Client: The target is a helix-turn-helix transcriptional regulator from Pseudomonadota, with this sequence: MMTKSKQYIAGQIGRCIAKRRLAANLTQDQVAESLGIGYEAVSRMERGVTIPTIIRLAELADIFGCGIQELIIESSTRADDQSEQIRSMLAQLSKDDRKIILDTVETLYLRLKSP

The starting nanobody is: QVQLQESGGGLVQAGGSLRLSCAASERTLKGYAMGWFRQGPGKEREFAAAIMGGSGNTYYADSVKGRFTISRDNDKNTVYLQMNSLKPDDTAVYYCAAGRGLGIYTITRPEKYQYWGQGTQVTVSS

Modelled complex:
């Protein structure tokens, strides 16, 4: 039986796991096979019935191709989502092209920040 | 759709080294597990090496451990297999593969990878 605090944390982690699994186009059965466990164990984690170990979260992060922090911390603001979009775009650019983008963003930010 | 293209194969004497490359086109390989499989004459395709997309953890078949090194360069969208101390038994067609949803229990299973290269021949002479 879990306390209120544990139920809240389990729910948060479970939603993060489900979100990243769906983003990776995986079923619960596919995740279970890759972890070597039953699909009901995956279902329980996603529903917040159980709290995964840190090791289990690291294994899930590899399966989903994401960072472990994305399974613990819900993306709760539009700025967080927008920051991730920018990061993804920069990762696909050369070093020189990334610098062009960063310089442009800084210029715009400084102009907009000044009343 | 991801297209994988291997390069770097060829003929080498026993004890020599080769470096295989696998470049992806059209899409980034970030987040994909990458594997190298090989098929020797008269043998089934077997796992050689893999690297996880997230953690970067590497896995090797016992037959190549200590001699082969897998690595990736996400900026170049390319995965490498450095093969040292080559033996005649390493003679095979080497295939690059990419997959999502792979974990420690599925990383060695070729049927779990979604994208495959055409293969490159490595021949090790005595």
């Amino acid at each position: 039986m879990m306390t209120k605090s544990k139920q809240y944390i389990a729910g948060q982690i479970g939603r993060c796991i489900a979100k990243r699994r769906l983003a990776a186009n995986l079923t619960q059965d596919q995740v279970a096979e890759s972890l070597g466990i039953g699909y009901e164990a995956v279902s329980r984690m996603e529903r917040g019935v159980t709290i995964p170990t840190i090791i289990r979260l690291a294994e899930l992060a590899d399966i989903f191709g994401c960072g472990i922090q994305e399974l613990i911390i819900e993306s709760s603001t539009r700025a967080d989502d927008q920051s991730e979009q920018i990061r993804s775009m920069l990762a696909q650019l050369s070093k020189d092209d990334r610098k062009i983008i960063l310089d442009t963003v800084e210029t715009l930010y400084l102009r907009l920040k000044s009343p | 759709q991801v297209q994988l293209q291997e390069s770097g194969g060829g003929l080498v004497q026993a004890g020599g080294s080769l470096r295989l490359s696998c470049a992806a086109s059209e899409r980034t390989l970030k987040g994909y597990a990458m594997g190298w499989f090989r098929q020797g004459p008269g043998k089934e395709r077997e796992f050689a090496a893999a690297i996880m997309g997230g953690s970067g953890n590497t896995y090797y078949a016992d037959s190549v451990k200590g001699r082969f090194t897998i690595s990736r360069d996400n900026d170049k969208n390319t995965v490498y297999l450095q093969m040292n101390s080559l033996k005649p038994d390493d003679t095979a067609v080497y295939y690059c593969a990419a997959g999502r949803g792979l974990g420690i229990y599925t990383i060695t299973r070729p049927e779990k990878y979604q994208y495959w290269g055409q293969g490159t021949q490595v021949t090790v002479s005595s």

Consultant: All structures and outcomes here are computed predictions, plausible but untested by experiment.

Client: What does Tyr105Arg do in the nanobody's CDR3, numbering straight along the chain?

Consultant: It is predicted to boost binding, and this candidate becomes the working design. Tyrosine lies against the target's Leu35 and Gly36, where a helix runs into a loop. Arginine rests on Ser34 and Gly36, and its backbone hydrogen-bonds to that of Ser34. A flexible, polar side chain may suit this helix end better than a rigid ring.

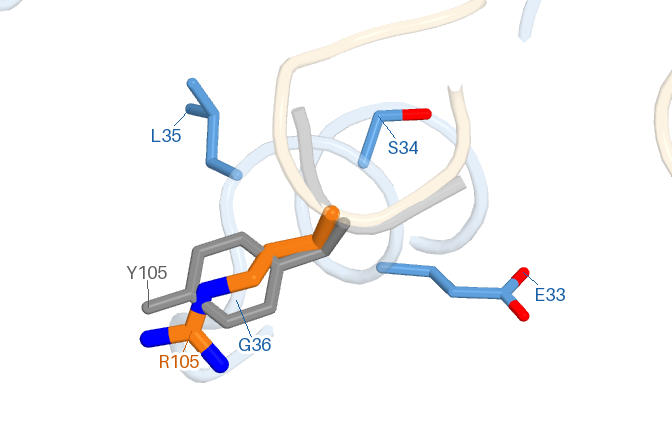
Tyr105Arg beside target Glu33, Ser34, Leu35 and Gly36, with the old side chain gray, the new one orange and target residues blue. These views use one predicted model apiece and draw its polar contacts as dashes; only those that persist from model to model count as bonds in the text.

Client: And Ile104Arg, next door?

Consultant: That is predicted to be tolerated, with no real gain, so Ile104 stays. Isoleucine only grazes the target's Ser34, and arginine finds no lasting partner. There seems to be little side-chain contact to lose.

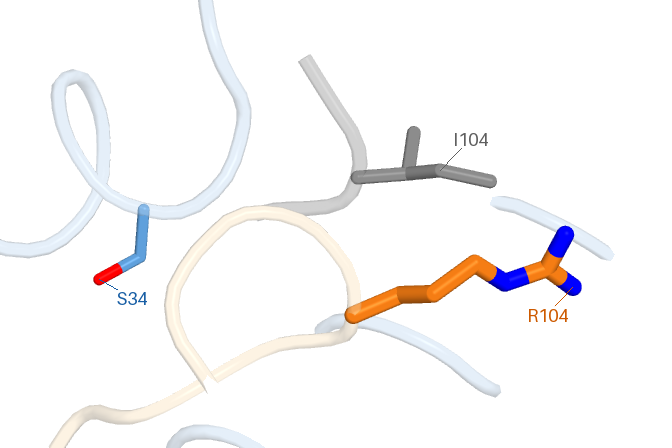
Ile104Arg near target Ser34.

Client: What about Gly54Val in CDR2 together with Lys112Asn in CDR3?

Consultant: The pair outperforms in silico, and both mutations enter the working design. Valine keeps glycine's backbone hydrogen bond to the target's Asp62 and adds packing against Ala61, Asp62, Gly65 and Cys66, another helix end and its following loop. Asn112, meanwhile, gives up lysine's salt bridge to the target's Glu33. The new packing may outweigh that loss, but this candidate alone cannot separate the effects.

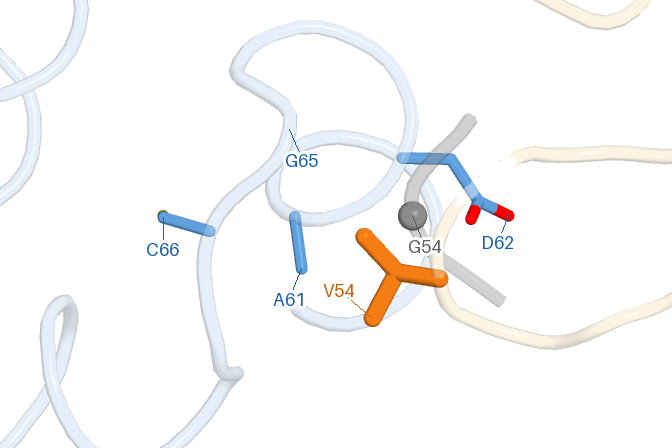
Gly54Val with target Ala61, Asp62, Gly65 and Cys66.

Client: How does Arg109Tyr fare in CDR3?

Consultant: It is predicted to be severely damaging, so Arg109 stays. Arginine forms a salt bridge with the target's Glu33, whereas tyrosine makes no stable contact, and the binder's Arg105 also stops packing on Ser34. With Lys112 already gone, the mutation probably leaves Glu33 without a positive partner.

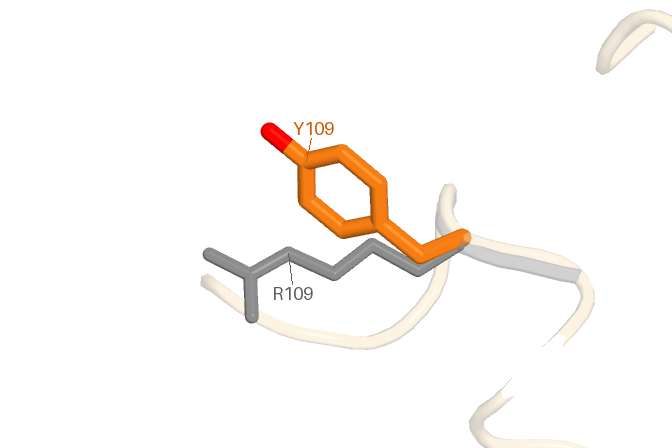
Arg109Tyr, with the old binder laid onto the new pose and no target residue close enough to draw.

Client: What happens with Gly53Asp in CDR2?

Consultant: By the model, this candidate is less likely to bind, and it is dropped. Glycine only brushes the target's Asp62, while aspartate makes a backbone hydrogen bond to it. However, the binder's Val54 loses its packing on Asp62, Gly65 and Cys66. Val54 and Ser55 now touch the target's Ala58, and Ile104 touches Leu35, apparently without making up the loss. A side chain at 53 may reshape the loop.

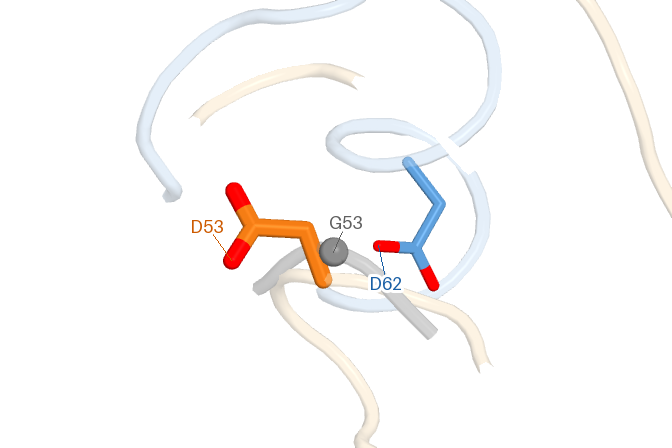
Gly53Asp beside target Asp62.

Client: And Val54Ala?

Consultant: Alanine underperforms in silico, so valine remains. The backbone hydrogen bond and packing with the target's Asp62 survive, but the contacts with Ala61, Gly65 and Cys66 disappear. This isolates position 54 and suggests that valine's branched, nonpolar side chain covers surface that a lone methyl group cannot reach.

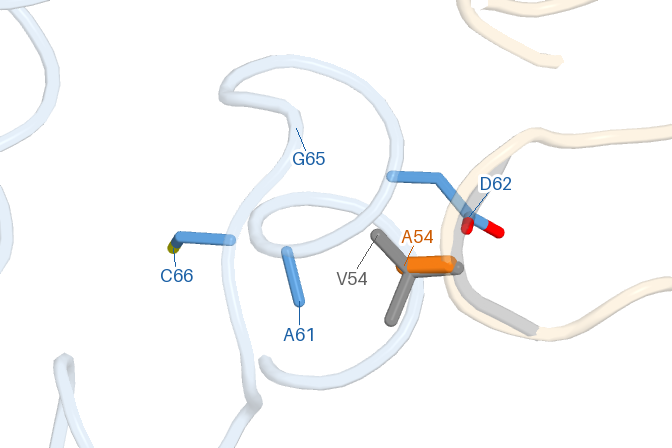
Val54Ala with target Ala61, Asp62, Gly65 and Cys66.

Client: What does the model make of Gly103Lys in CDR3?

Consultant: It is predicted to diminish binding sharply and is not kept. Glycine lies just within reach of the target's Ser34 and Ile63. With lysine, the model cannot place the binder reliably, so there are no new contacts to interpret. The loop may need glycine's small size or backbone freedom here.

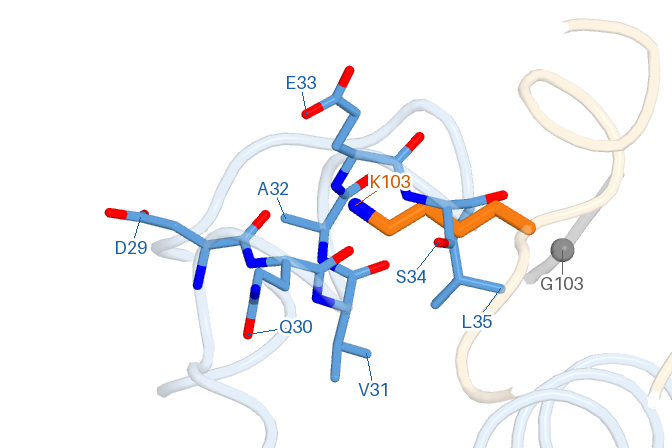
Gly103Lys, with the variant laid onto the earlier design's pose, near target Asp29 through Leu35.

Client: Back in CDR2, what about Gly53Val?

Consultant: The mutation is predicted to be damaging, and Gly53 stays. Valine makes no persistent contact where glycine skims the target's Asp62. The binder's Asn57 gains a hydrogen bond to Asp62, but Val54 loses its own, along with packing on Ala61 and Asp62. Since an acidic and a nonpolar replacement both unsettle Val54, glycine probably serves to position its neighbor.

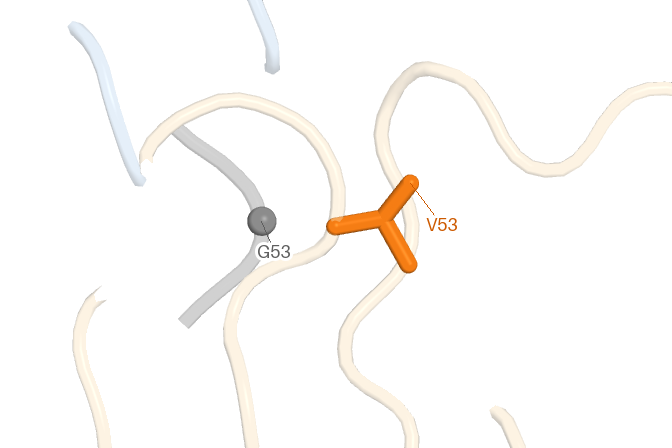
Gly53Val, with no target residue close enough to draw.

Client: And Met52Asn, in the same loop?

Consultant: That candidate is far less likely to bind, by the model, and is set aside. Methionine packs against the target's Asp62, while the asparagine variant yields no trustworthy arrangement of the complex. A short polar side chain may be unable to replace methionine's long nonpolar one, either against the target or in supporting CDR2.

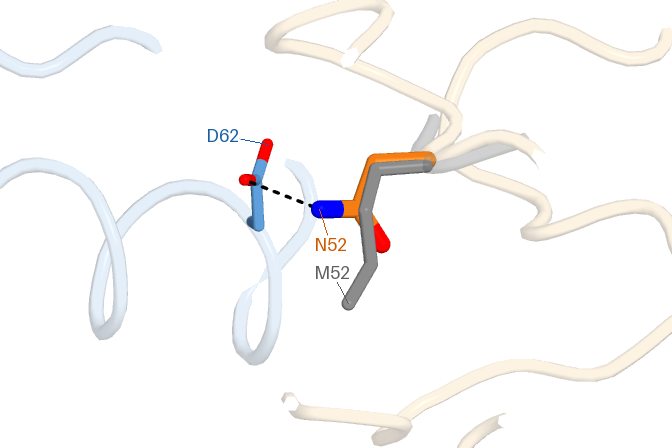
Met52Asn beside target Asp62.

Client: What if Arg105Tyr restores the original residue?

Consultant: The reversal underperforms in silico, so the working design keeps arginine. Tyrosine retains the backbone hydrogen bond to the target's Ser34 and the packing on Ser34 and Gly36, and even adds Leu35. These contacts do not explain the result. They do suggest that the backbone bond alone is not the source of arginine's advantage.

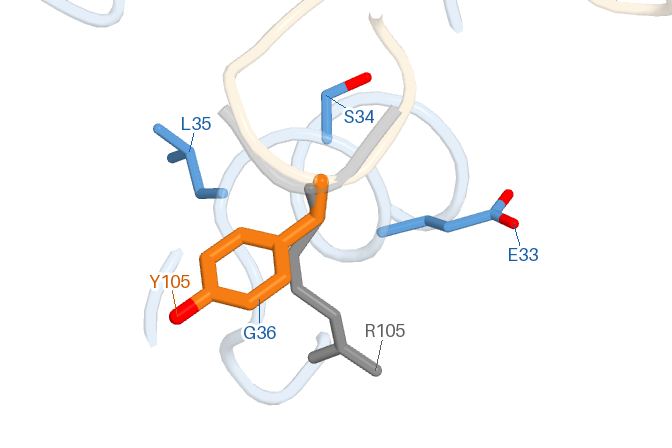
Arg105Tyr with target Glu33, Ser34, Leu35 and Gly36.

Client: How about Ser55Asn in CDR2?

Consultant: It is predicted to be tolerated, roughly matching the working design, which keeps Ser55. Serine hydrogen-bonds to the target's Asp62 through both backbone and side chain. Asparagine merely grazes Leu26, in a target loop, and the binder docks differently. The similar outcome therefore does not show that serine's bonds are dispensable in the original arrangement.

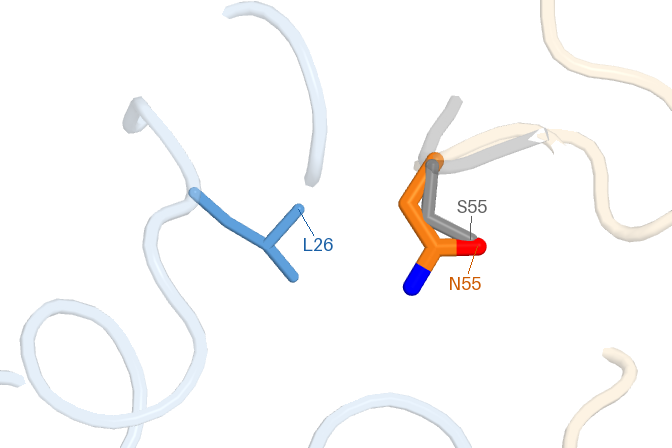
Ser55Asn near target Leu26, with the old binder laid onto the new pose.

Client: What does Thr106Met do in CDR3?

Consultant: The model expects it to diminish binding, so threonine stays. Both residues pack on the target's Glu33 and Ser34, but methionine lacks the hydroxyl group and loses the hydrogen bond to Ser34. The binder's Gly103 gains a backbone bond to Ser34, while Ile104 loses one, and Arg109 loses its salt bridge to Glu33. A compact polar residue seems to keep this network aligned.

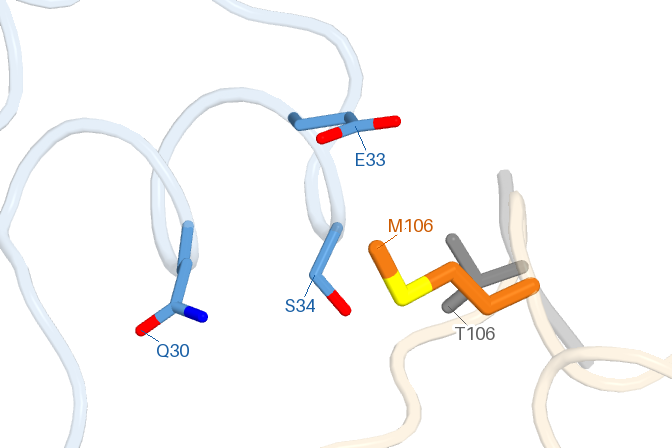
Thr106Met with target Gln30, Glu33 and Ser34.

Client: And Leu102Met, also in CDR3?

Consultant: By the model it is less likely to bind, and Leu102 is retained. Both side chains make only glancing contact with the target's Ser34, Asp62 and Ile63, so the contacts offer no explanation. Branched leucine might support the loop's shape better than flexible methionine.

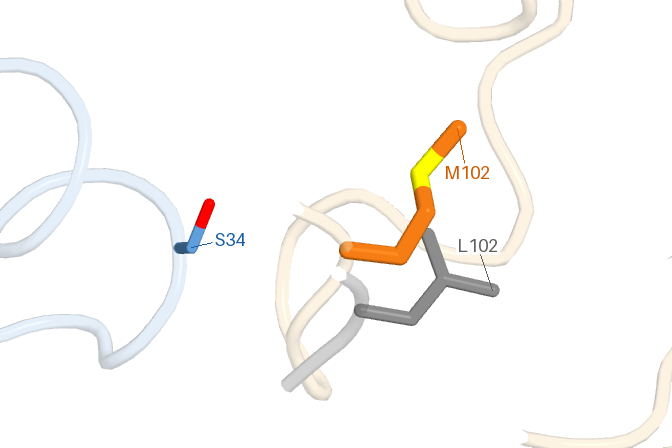
Leu102Met near target Ser34.

Client: What about Gly31Tyr in CDR1 with Arg100Ile in CDR3?

Consultant: Together they are predicted to be damaging, and neither is carried forward. Gly31 only skims the target's Asp62 and Gly65, whereas tyrosine packs along Gly65, Cys66 and Gly67. Position 100 stays marginal, with arginine brushing Ile63 and Phe64 and isoleucine also brushing Ala24 and Gly65. The binder's Val54 leaves Gly65 and Cys66 and touches Ile68, while Ile104 gains Leu35. Tyrosine may compete with Val54 for the same loop, though neither mutation can be blamed alone.

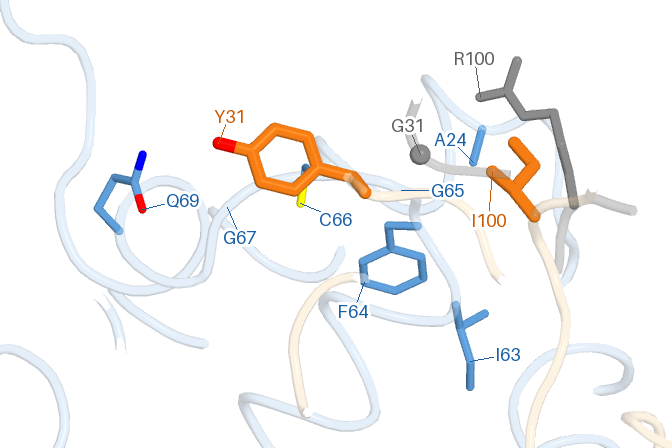
Gly31Tyr and Arg100Ile with target Ala24, Ile63 through Gly67, and Gln69.

Client: What happens when Asn112Lys puts lysine back?

Consultant: This is predicted to be advantageous and becomes the working design. Asparagine has no steady partner, while the longer, positively charged lysine restores the salt bridge to the target's Glu33. That implies the earlier paired gain came from Val54, despite the loss of lysine.

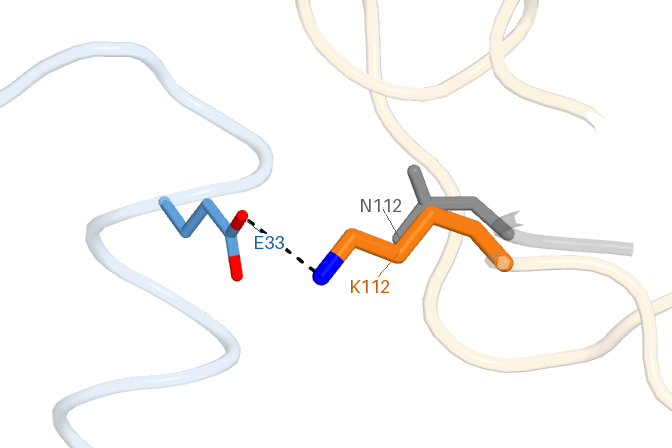
Asn112Lys beside target Glu33.

Client: And Ser55Pro combined with Lys112Arg?

Consultant: The combination underperforms in silico, so Ser55 and Lys112 remain. Proline has neither a hydroxyl nor a backbone NH to donate, and serine's hydrogen bonds to the target's Asp62 give way to faint contact with Leu26 and Ile63. Arg112 keeps the positive charge, yet loses the Glu33 salt bridge and only grazes Glu59. The binder sits differently overall, and either mutation could be responsible.

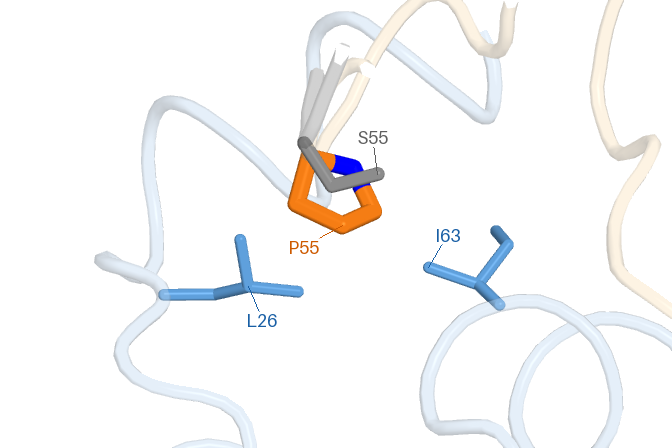
Ser55Pro near target Leu26 and Ile63, with the old binder laid onto the new pose.

Client: How does Arg105Asn fare?

Consultant: It is more likely to bind, by the model, and joins the working design. Asparagine keeps arginine's backbone hydrogen bond to the target's Ser34 and its packing on Gly36. It also packs on Ser34, which arginine no longer does in this background, and adds a hydrogen bond to the backbone of Glu33. Helix ends expose carbonyl groups that a short amide can cap, so well-placed hydrogen bonding may matter more here than charge.

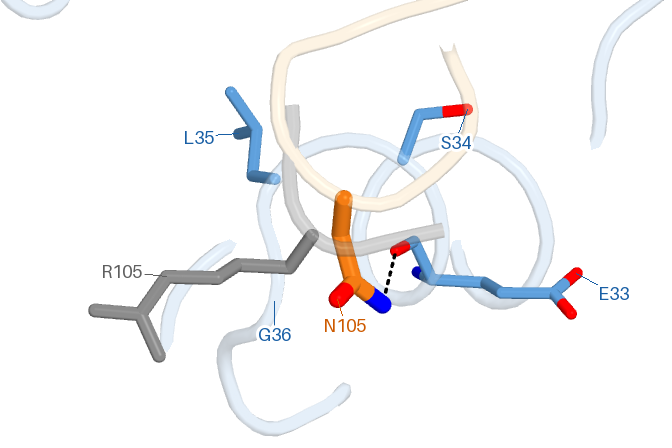
Arg105Asn with target Glu33, Ser34, Leu35 and Gly36.

Client: And Gly103Leu?

Consultant: The predicted damage is large, and glycine stays. Where glycine lightly touches the target's Ser34 and Ile63, leucine packs on Leu26 and Ile63, but the binder shifts. Its Gly101 loses backbone hydrogen bonds to Ser34 and Ile63, and Val54 leaves Gly65. A new backbone bond from Gly53 to Asp62, and packing of Val54 and Ser55 on Ala58, apparently do not compensate. Taken with the lysine result, this suggests there is no room for a bulky side chain.

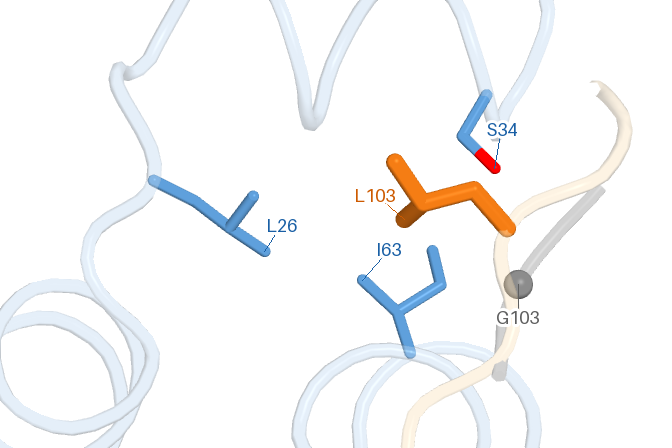
Gly103Leu with target Leu26, Ser34 and Ile63, with the old binder laid onto the new pose.

Client: Which design comes out best overall?

Consultant: The one carrying Gly54Val and Tyr105Asn, with Lys112 restored. It far outperforms the starting nanobody in silico, and its interface is modelled with confidence. Its sequence is: QVQLQESGGGLVQAGGSLRLSCAASERTLKGYAMGWFRQGPGKEREFAAAIMGVSGNTYYADSVKGRFTISRDNDKNTVYLQMNSLKPDDTAVYYCAAGRGLGINTITRPEKYQYWGQGTQVTVSS

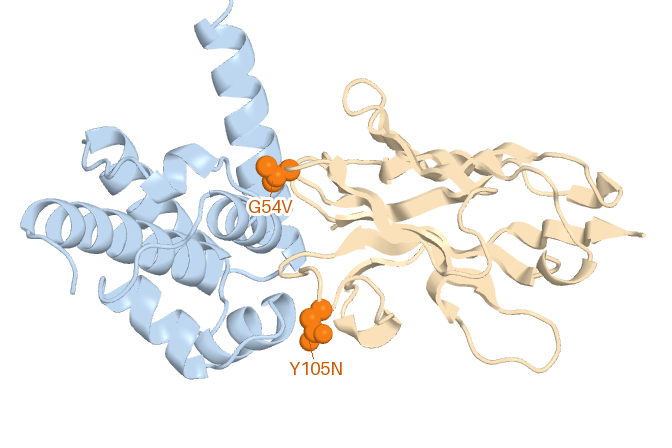
The whole final complex, with the target pale blue, the binder pale orange and side chains that differ from the start as orange spheres.

Client: So what does this target want from a binder?

Consultant: The predictions favor gripping two neighboring helix ends. Around the target's Glu33 to Gly36, they favor a short amide at binder position 105, a small hydroxyl-bearing residue at 106, and positive charges from Arg109 and Lys112 facing Glu33. Around the target's Ala61 to Gly65, they favor methionine at 52, a branched nonpolar valine at 54, and serine at 55 to hydrogen-bond with Asp62. The backbone of the binder's Gly101 links the two patches through Ser34 and Ile63, with leucine preferred beside it at 102.

The predictions argue against replacing the binder's Gly53 or Gly103 with larger residues, shrinking Val54, putting a short polar residue at 52 or a ring at 105, and removing the hydroxyl at 106 or the charges facing Glu33. Added contacts tend not to help when they displace Val54 or break the hydrogen bonds around the target's Ser34.